The starting design is a nanobody that lies across the β-strands of its target, a surface-adhesin E family protein from Acidovorax.

Target sequence: MWLTITGDPQSATTDTVEVDATSAMAFESMRMVKLRVNRARPRTGFDGNPYQSYYSTAIVDCTEQKAWHRTLSLFEMPLWRGKMRIADSTEGEGREVSFAEMASNPRDRLIKAACAIALRGS

Starting nanobody: QVQLQESGGGLVQAGGSLRLSCAASGNLSSFFALGWYRQAPGKERELVASIVRDDFTYYADSVKGRFTISRDNAKNTVYLQMNSLKPEDTAVYYCAALKSVRGRIIEVIESNFDYWGQGTQVTVSS

The two are predicted to dock like this:
Amino acid sequence: MWLTITGDPQSATTDTVEVDATSAMAFESMRMVKLRVNRARPRTGFDGNPYQSYYSTAIVDCTEQKAWHRTLSLFEMPLWRGKMRIADSTEGEGREVSFAEMASNPRDRLIKAACAIALRGS
Amino acid sequence: QVQLQESGGGLVQAGGSLRLSCAASGNLSSFFALGWYRQAPGKERELVASIVRDDFTYYADSVKGRFTISRDNAKNTVYLQMNSLKPEDTAVYYCAALKSVRGRIIEVIESNFDYWGQGTQVTVSS
Repeated sequence: MWLTITGDPQSATTDTVEVDATSAMAFESMRMVKLRVNRARPRTGFDGNPYQSYYSTAIVDCTEQKAWHRTLSLFEMPLWRGKMRIADSTEGEGREVSFAEMASNPRDRLIKAACAIALRGS
Repeated sequence: QVQLQESGGGLVQAGGSLRLSCAASGNLSSFFALGWYRQAPGKERELVASIVRDDFTYYADSVKGRFTISRDNAKNTVYLQMNSLKPEDTAVYYCAALKSVRGRIIEVIESNFDYWGQGTQVTVSS
């Protein structure tokens, strides 16, 4: 189900990025993929409030090599626990997928993984 | 105007299973989040499980591994499969829906859910 791009999904203190290749959708140069991220330390979200982990449905443009969050479910605790707050950008431009201050910036690996995903058999 | 109706509650022995259903009068795929809450006598209502539009699921720690939320958009119904039931699971269970985020960050908490069912009683005997 979850493919680990970097990190350790069992560790609260490890920066982790995982993608769910089995739920991916493709249309032309676009991919829609589910990902989850854990941060080793608390971070400040785009809304000014803390988070330490999140789920995302991300859109990846394989031609432009860009990715952004369509849906973002933020958690204040690591490992996708505790209170959740959500944002949906279907009515506007989404926020860019970024992994600031991760020891190994997995953005290009995420984009490569998403763009290599074949559709599940129909 | 959306209506939610729970069914499937009842009396069950500890270790048993129940499946709750929540039928919606609106299109389930139009809701951003759907959830099951429960309220035991003398306690505050608590979130049990939720499912977000893209089928991300979230569970309270007390039910993780025992309960499963799912939905069937064709039947316009959300489900809560409850296995390995314990007496502390005894409560009124409510289905709830959150329809719109509209470019805002919304905390997934009781006060932010727009629609609520009437509730169904689950009683787990020891």

Residues are numbered sequentially along each chain, not by an antibody scheme. Every structure and binding effect here is inferred by computation, not observed.

In the binder's CDR3, Ile106 and Val108 pair backbone to backbone with target Ile86 and Met84, while Ile105 rests against target Phe46, Asp47, Arg85 and Ala87. In CDR2, Arg53 and Asp54 form salt bridges with target Asp88 and Arg70, respectively, and Phe56 and Tyr58 add aromatic packing. CDR1 contributes Phe32. Each mutant is built on, and compared with, the best design so far, called the incumbent.

Problem: Consider F56S, which removes a ring lying against target Lys34, Tyr55 and Ser56. Does it raise, lower, or preserve predicted binding?

Solution: It lowers it, and the starting design remains the incumbent. The mutant cannot be placed reliably on the target. Serine is probably too small and polar to replace the ring's packing.

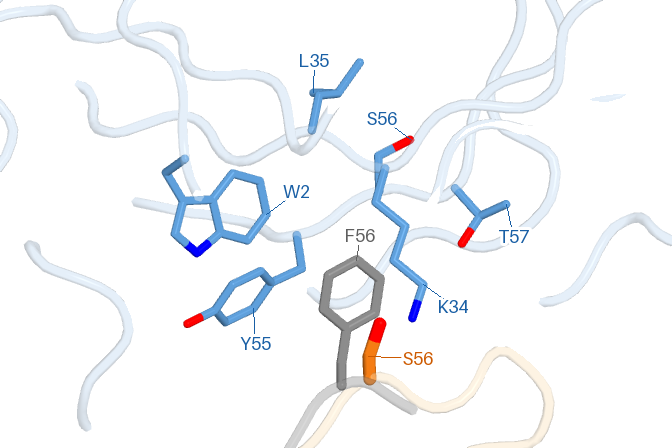
F56S near target Lys34, Tyr55 and Ser56, with the old side chain in gray, the new one in orange and target residues in blue. Each close-up shows one of several predicted models, with close polar atoms joined by dashes; the text goes by what most predictions agree on, which may be fewer bonds.

Problem: Binder Phe32 touches target Thr71, Ile86 and Asp88, and binder Tyr58 touches target Phe75 and Met84. For predicted binding, is F32L/Y58H an upgrade or a downgrade?

Solution: A large upgrade, and both substitutions are carried forward. Leu32 keeps target Ile86 and Asp88, His58 keeps Phe75, and binder Ile105 now reaches Ile86. Smaller side chains may let the binder settle better, though neither substitution can be credited alone.

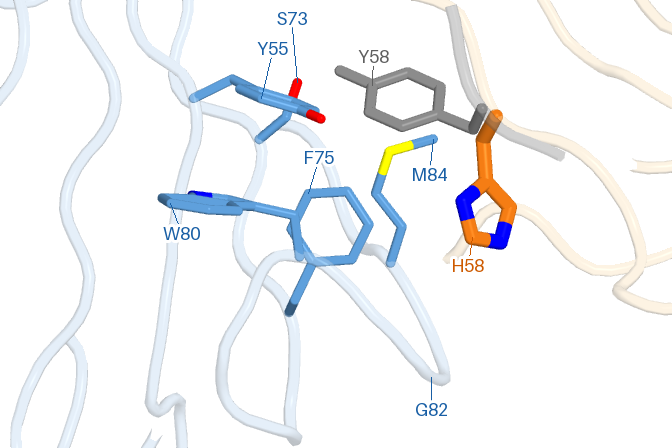
Y58H beside target Phe75, Trp80 and Met84.

Problem: In the incumbent, Val101 of CDR3 has no lasting contact with the target. How does predicted affinity change with V101T?

Solution: It rises, and Thr101 is kept. The threonine only grazes target Asp88, but the backbones of binder Arg102 and Gly103 gain hydrogen bonds to that aspartate, while binder His58 leaves target Phe75. A polar residue of valine's shape may help the loop gather around the carboxylate.

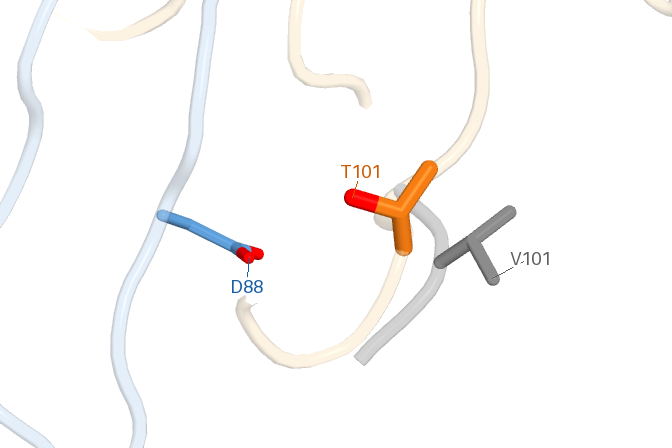
V101T next to target Asp88.

Problem: Binder Leu32 rests on target Ile86 and Asp88, and binder Val108 on target Met84 and Ile86. Is L32M/V108M a predicted upgrade over the incumbent?

Solution: No, it is a downgrade, and is dropped. Both methionines keep the old contacts, and binder His58 regains target Phe75, but binder Ser100, Arg102 and Gly103 lose their hydrogen bonds to target Asp88. That loss probably outweighs the added packing.

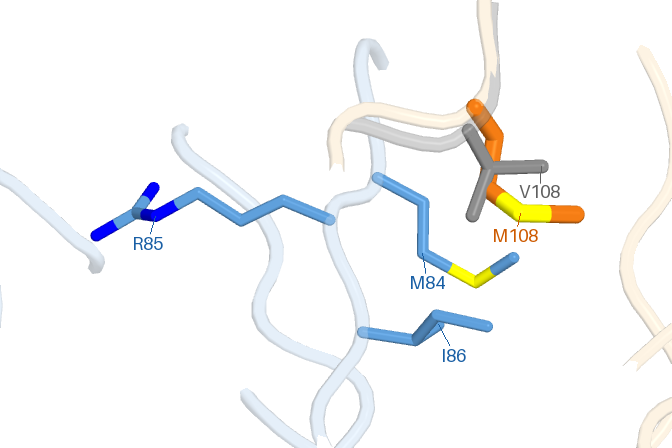
V108M alongside target Met84, Arg85 and Ile86.

Problem: Binder Ile105 sits among target Phe46, Asp47, Leu74 and Arg85 through Ala87. Binder Ile106 pairs with the backbone of target Ile86, and binder Glu110 has no stable partner on the target. Can I105L/I106V/E110A be regarded as beneficial for modelled engagement?

Solution: Yes, it is beneficial, and all three join the incumbent. Their own contacts are unchanged. Elsewhere, binder His58 meets target Phe75 and Met84, and binder Leu98 replaces Val52 against target Ile86. A subtle improvement in fit is plausible, but the contacts do not reveal its source.

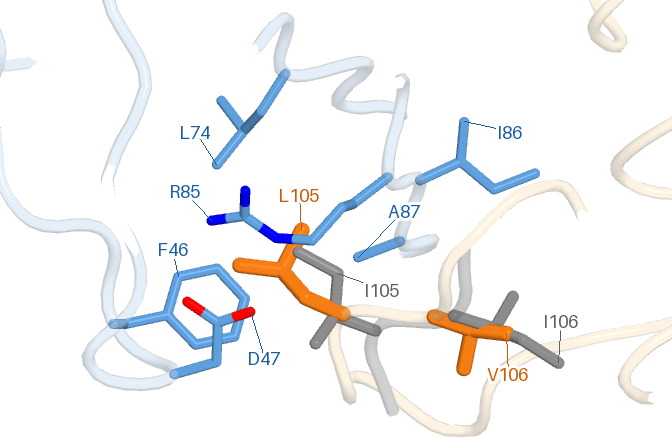
I105L/I106V with target Phe46, Leu74, Arg85 and Ile86.

Problem: Binder Leu32 leans on target Ile86 and Asp88, and binder Val106 bonds to the Ile86 backbone. Is L32W/V106Y expected to disrupt association?

Solution: Yes, severely, so the incumbent stands. No dependable binding arrangement emerges. Two bulky aromatics may crowd the same target strand, though either could be the main cause.

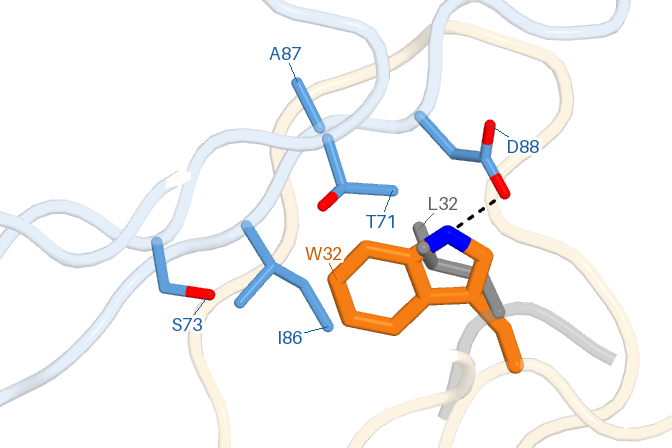
L32W near target Thr71, Ile86 and Asp88.

Problem: Binder Arg53 lies near the like charge of target Arg70, and binder Arg102 bonds through its backbone to target Asp88. Consider R53Q/R102H. Does it raise, lower, or preserve predicted binding?

Solution: It raises it, making this the new incumbent. Gln53 hydrogen-bonds with target Lys34, Tyr55, Thr57 and Ser73 and nestles against Tyr55, Ser56 and Thr71. His102 retains the backbone bond. Binder Asp54 gives up its bonds to target Lys34 and Thr57, while binder Asp55 gains a salt bridge to that lysine. A neutral amide that both donates and accepts hydrogen bonds likely suits this polar patch and relieves repulsion, although His102 may also contribute.

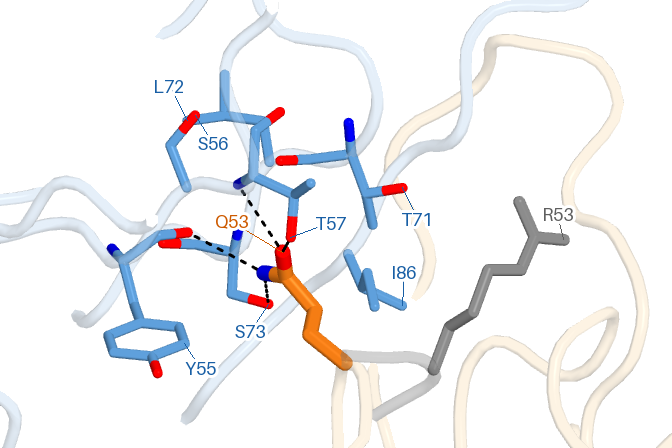
R53Q among target Tyr55, Thr57, Thr71 and Ser73.

Problem: Binder Leu32 and Gly103 both meet target Asp88, the first by packing and the second by a backbone hydrogen bond. For predicted binding, is L32I/G103D an upgrade or a downgrade?

Solution: A downgrade, so neither is kept. Ile32 adds contact with target Ile86, and Asp103 bonds to the Asp88 backbone and touches target Ser89. However, binder Thr101 lifts off target Ile86 and Ala87. Losing glycine's flexibility, or placing one acid beside another, may unsettle the loop.

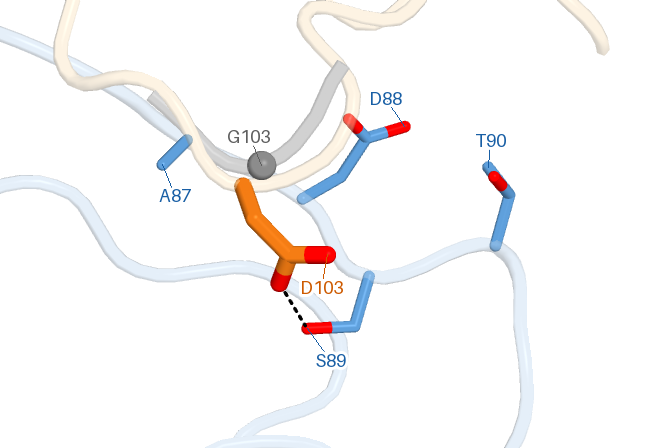
G103D beside target Asp88, Ser89 and Thr90.

Problem: Binder Asp55 forms a salt bridge with target Lys34 and a hydrogen bond with target Tyr55. What does D55I do to predicted affinity?

Solution: Predicted affinity falls, and the aspartate stays. Ile55 lies against the tyrosine but can make neither polar interaction, and binder Gln53 also loses its bonds to target Lys34 and Tyr55. This lone substitution suggests that the carboxylate both attracts the lysine and steadies CDR2.

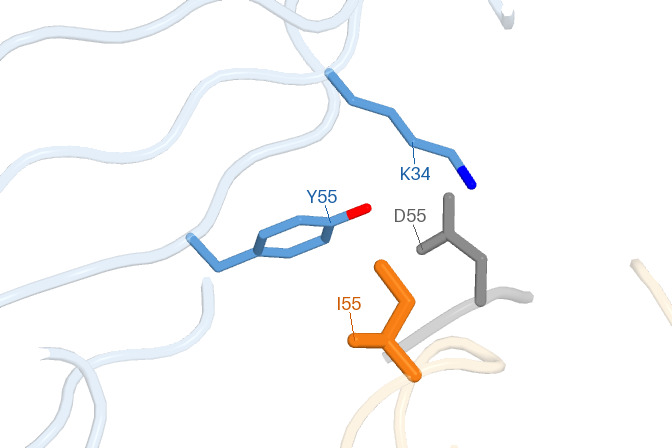
D55I with target Lys34 and Tyr55.

Problem: Binder Val52 touches target Met84, as does binder Val108, which also meets Ile86. Binder Thr101 covers target Ile86 and Ala87 and hydrogen-bonds with Asp88. Is V52L/T101S/V108W an upgrade in computed binding?

Solution: No, it is a steep downgrade, and is discarded. Leu52 moves to target Ile86, Ser101 keeps the hydrogen bonds but loses the packing, and Trp108 finds no new partners. Binder Gln53 loses bonds to target Lys34 and Tyr55. Added bulk may displace CDR2, and threonine's methyl group may be missed.

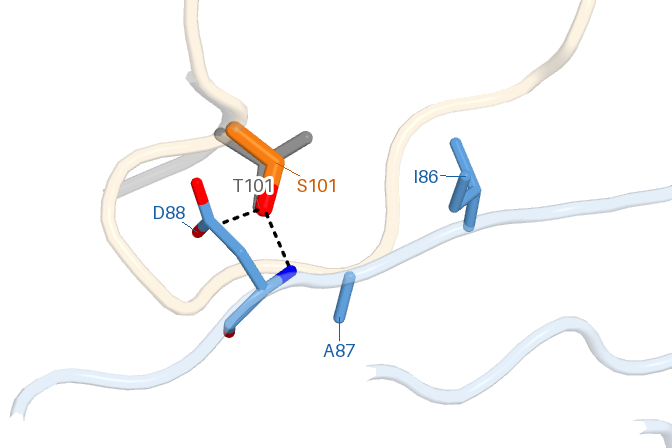
T101S against target Ile86, Ala87 and Asp88.

Problem: Binder Asp54 now only brushes target Lys34, while binder Val108 sits on target Met84 and Ile86. Can D54E/V108F be regarded as beneficial for predicted engagement?

Solution: No, it is detrimental, and the incumbent holds. Glu54 skims target Met32, Lys34 and Arg70, and Phe108 repeats valine's contacts. Binder Val52 leaves target Met84, and binder Gln53 loses its bond to Lys34. Again, larger side chains seem to disturb other contacts for little return.

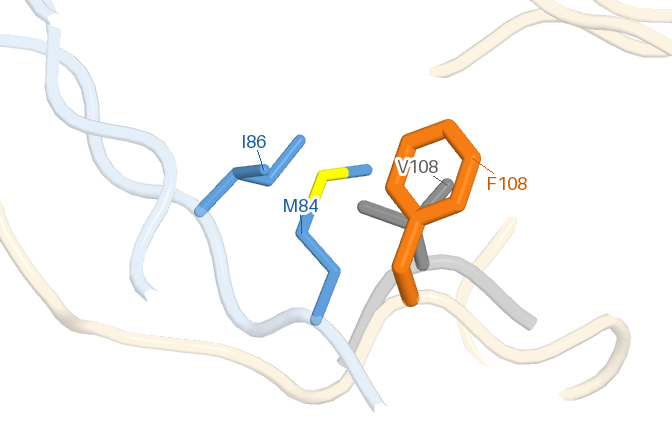
V108F over target Met84 and Ile86.

Problem: Binder Gln53 bonds across the target patch around Thr57, and binder Thr101 grips target Ile86 through Asp88. Does Q53S/T101R disrupt the modelled association?

Solution: Yes, association is disrupted, and the mutant is set aside. Ser53 touches only target Thr71, Arg101 makes no persistent contact, and binder Phe56 shifts from target Phe75 and Trp80 toward Trp2 and Lys34. Serine is probably too short to span its patch, and arginine too long to tuck in.

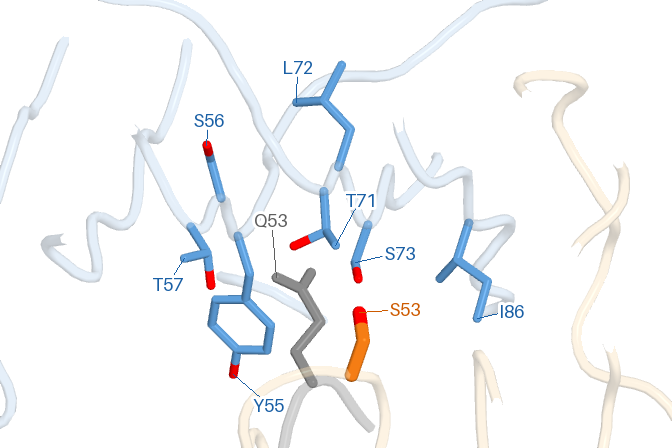
Q53S facing target Tyr55, Thr57, Thr71 and Ser73.

Problem: Consider L98F/G103A, where binder Leu98 lightly touches target Ile86 and the backbone of binder Gly103 bonds to target Asp88. Does it raise, lower, or preserve predicted binding?

Solution: It lowers it sharply, leaving the incumbent in place. Phe98 presses on Ile86 and Ala103 bonds to the Asp88 backbone, so the contacts do not explain the drop. The loop may need a conformation that glycine adopts most easily.

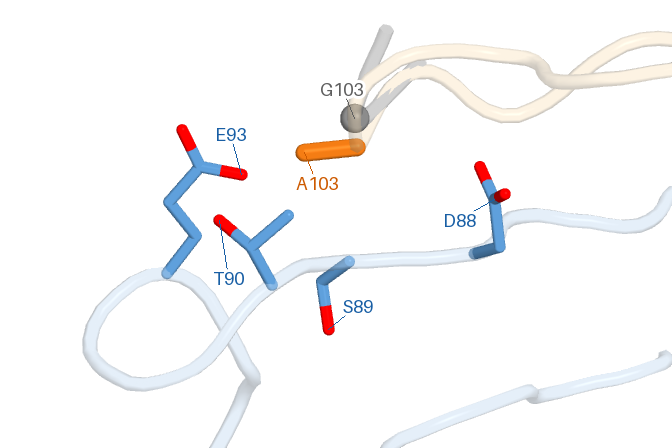
G103A near target Asp88, Ser89, Thr90 and Glu93.

Problem: Binder Leu32 abuts target Asp88, binder Phe56 lies among target Tyr55, Phe75 and Trp80, and binder Glu107 grazes target Lys83 through Arg85. For predicted binding, is L32E/F56L/E107I an upgrade or a downgrade?

Solution: A large downgrade, and nothing is carried forward. The mutant's placement is too uncertain to assign contacts. Glu32 could repel Asp88, and Leu56, like the earlier serine, lacks a ring for the aromatic cluster.

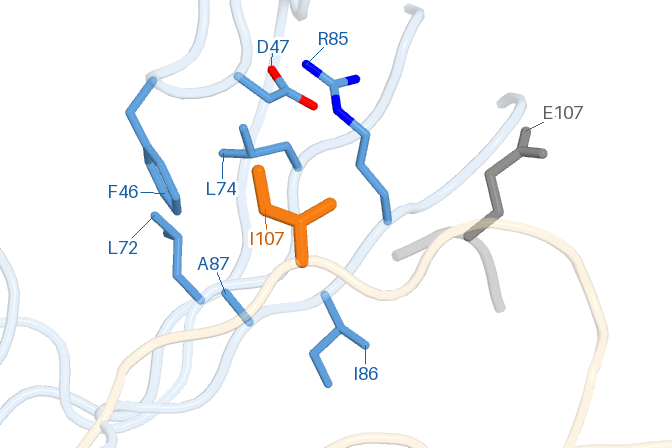
E107I, with the mutant laid onto the incumbent's pose, shown with target Arg85, Ile86 and Ala87.

Problem: Binder Leu32 contacts target Asp88, binder Asp54 just reaches target Lys34, and binder Val106 pairs with target Ile86. How does predicted affinity respond to L32Q/D54E/V106R?

Solution: It falls steeply, and the incumbent remains. Gln32 and Arg106 preserve the old contacts, and Glu54 makes only glancing ones. Binder Gln53, however, trades bonds to target Lys34 and Tyr55 for bonds to the Leu72 and Ala87 backbones, which may be a poorer seat for CDR2.

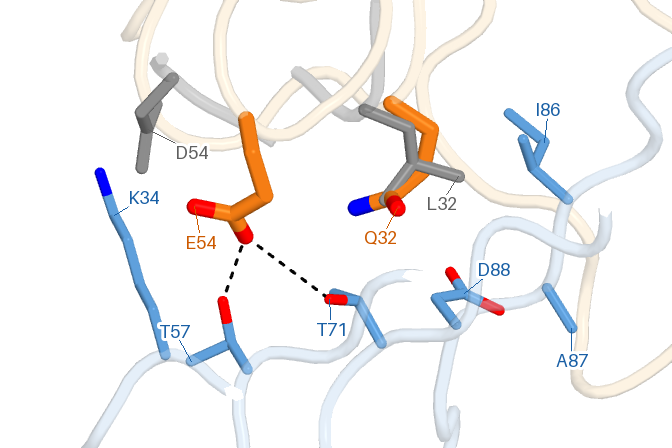
L32Q/D54E with target Lys34, Thr57, Thr71 and Asp88.

Problem: Binder Gln53 hydrogen-bonds around target Thr57, and binder Leu105 fills the site lined by target Phe46, Leu74 and Ile86. Is Q53I/L105I an upgrade in predicted binding?

Solution: No, it is a downgrade, and is not kept. Ile53 scarcely reaches target Thr71, and Ile105 exchanges target Ile86 for Arg95. Losing the amide's hydrogen bonds is the likelier cost, though the two effects are not separated.

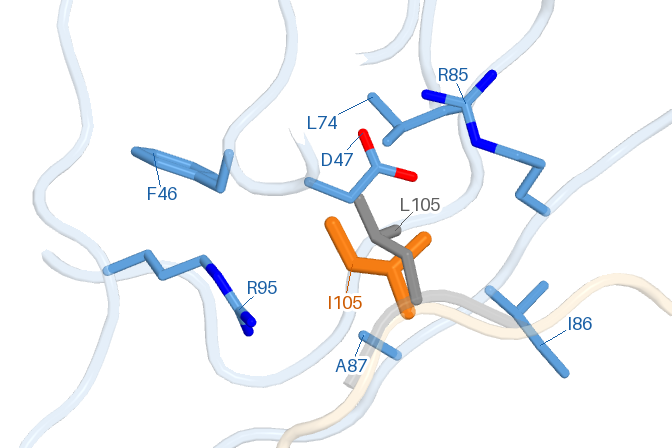
L105I among target Phe46, Leu74, Ile86 and Arg95.

Problem: Binder Gly103 and Val106 use their backbones to bond with target Asp88 and Ile86, respectively. Can G103I/V106I be regarded as beneficial for computed engagement?

Solution: No, it is strongly detrimental, and is dropped. Ile106 keeps its pairing, but Ile103 loses hold of the target, the binder shifts, and its Gln53 loses bonds to target Lys34 and Tyr55. Since earlier incumbents carry Ile106, suspicion falls mainly on replacing glycine with a branched residue.

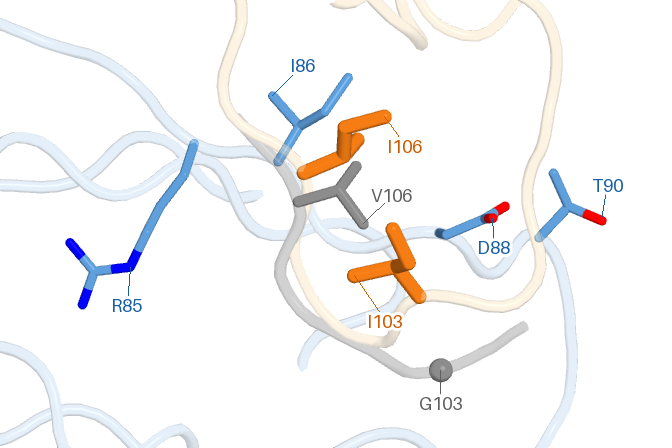
G103I/V106I along target Arg85, Ile86, Asp88 and Thr90.

Problem: Binder Asp54 brushes target Lys34, binder Gly103 bonds to target Asp88, and binder Leu105 sits by target Phe46, Leu74 and Ile86. Is D54E/G103I/L105P predicted to disrupt association?

Solution: Yes, greatly, and the incumbent is retained. Glu54 remains marginal, Ile103 loses the Asp88 bond and only grazes target Phe46 and Arg95, and Pro105 no longer reaches Leu74 or Ile86. A stiffer loop and a less well filled site are plausible causes.

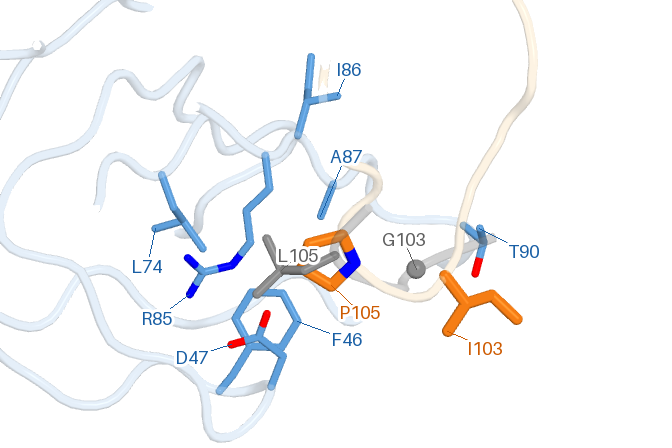
G103I/L105P with target Phe46, Leu74, Ile86 and Thr90.

The best design overall is F32L/R53Q/Y58H/V101T/R102H/I105L/I106V/E110A. Its predicted binding is far better than that of the starting nanobody, and its interface is modelled with confidence.

Final sequence: QVQLQESGGGLVQAGGSLRLSCAASGNLSSFLALGWYRQAPGKERELVASIVQDDFTHYADSVKGRFTISRDNAKNTVYLQMNSLKPEDTAVYYCAALKSTHGRLVEVIASNFDYWGQGTQVTVSS

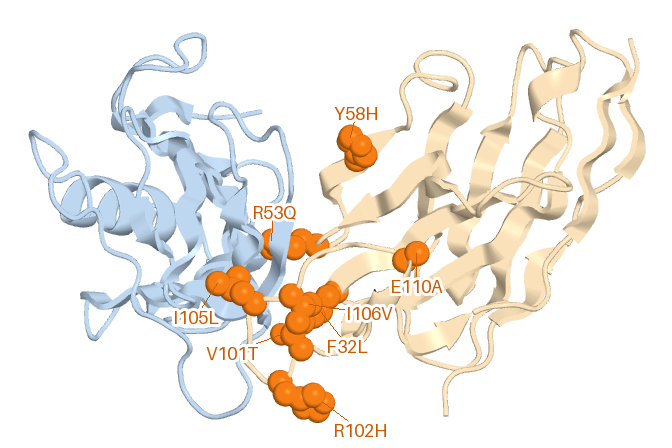
The whole final complex, with the target in pale blue, the binder in pale orange and the side chains that differ from the start as orange spheres.

The predictions favor a binder whose CDR3 follows the target strand from Met84 to Asp88. Compact valines at binder positions 106 and 108 suffice for backbone pairing, while Leu105 fills the site by target Phe46 and Leu74. Binder residues 100 to 103 surround target Asp88 with hydrogen bonds, helped by threonine at 101, which offers both a hydroxyl and packing, and apparently by glycine at 103.

In CDR2, the predictions favor a neutral glutamine at 53 for the polar patch around target Thr57, an aspartate at 55 for target Lys34, and a phenylalanine at 56 for target Tyr55, Phe75 and Trp80. Leucine is the preferred residue at CDR1 position 32, though it is never tested alone.

They disfavor removing the binder's ring at 56 or its charge at 55. With less certainty, because these substitutions come in combinations, they also disfavor any side chain tried at 103, larger residues at 106 or 108, proline at 105, and bulky or polar residues at 32. Extra packing generally fails to pay when it comes at the expense of the hydrogen bonds around target Lys34 and Asp88.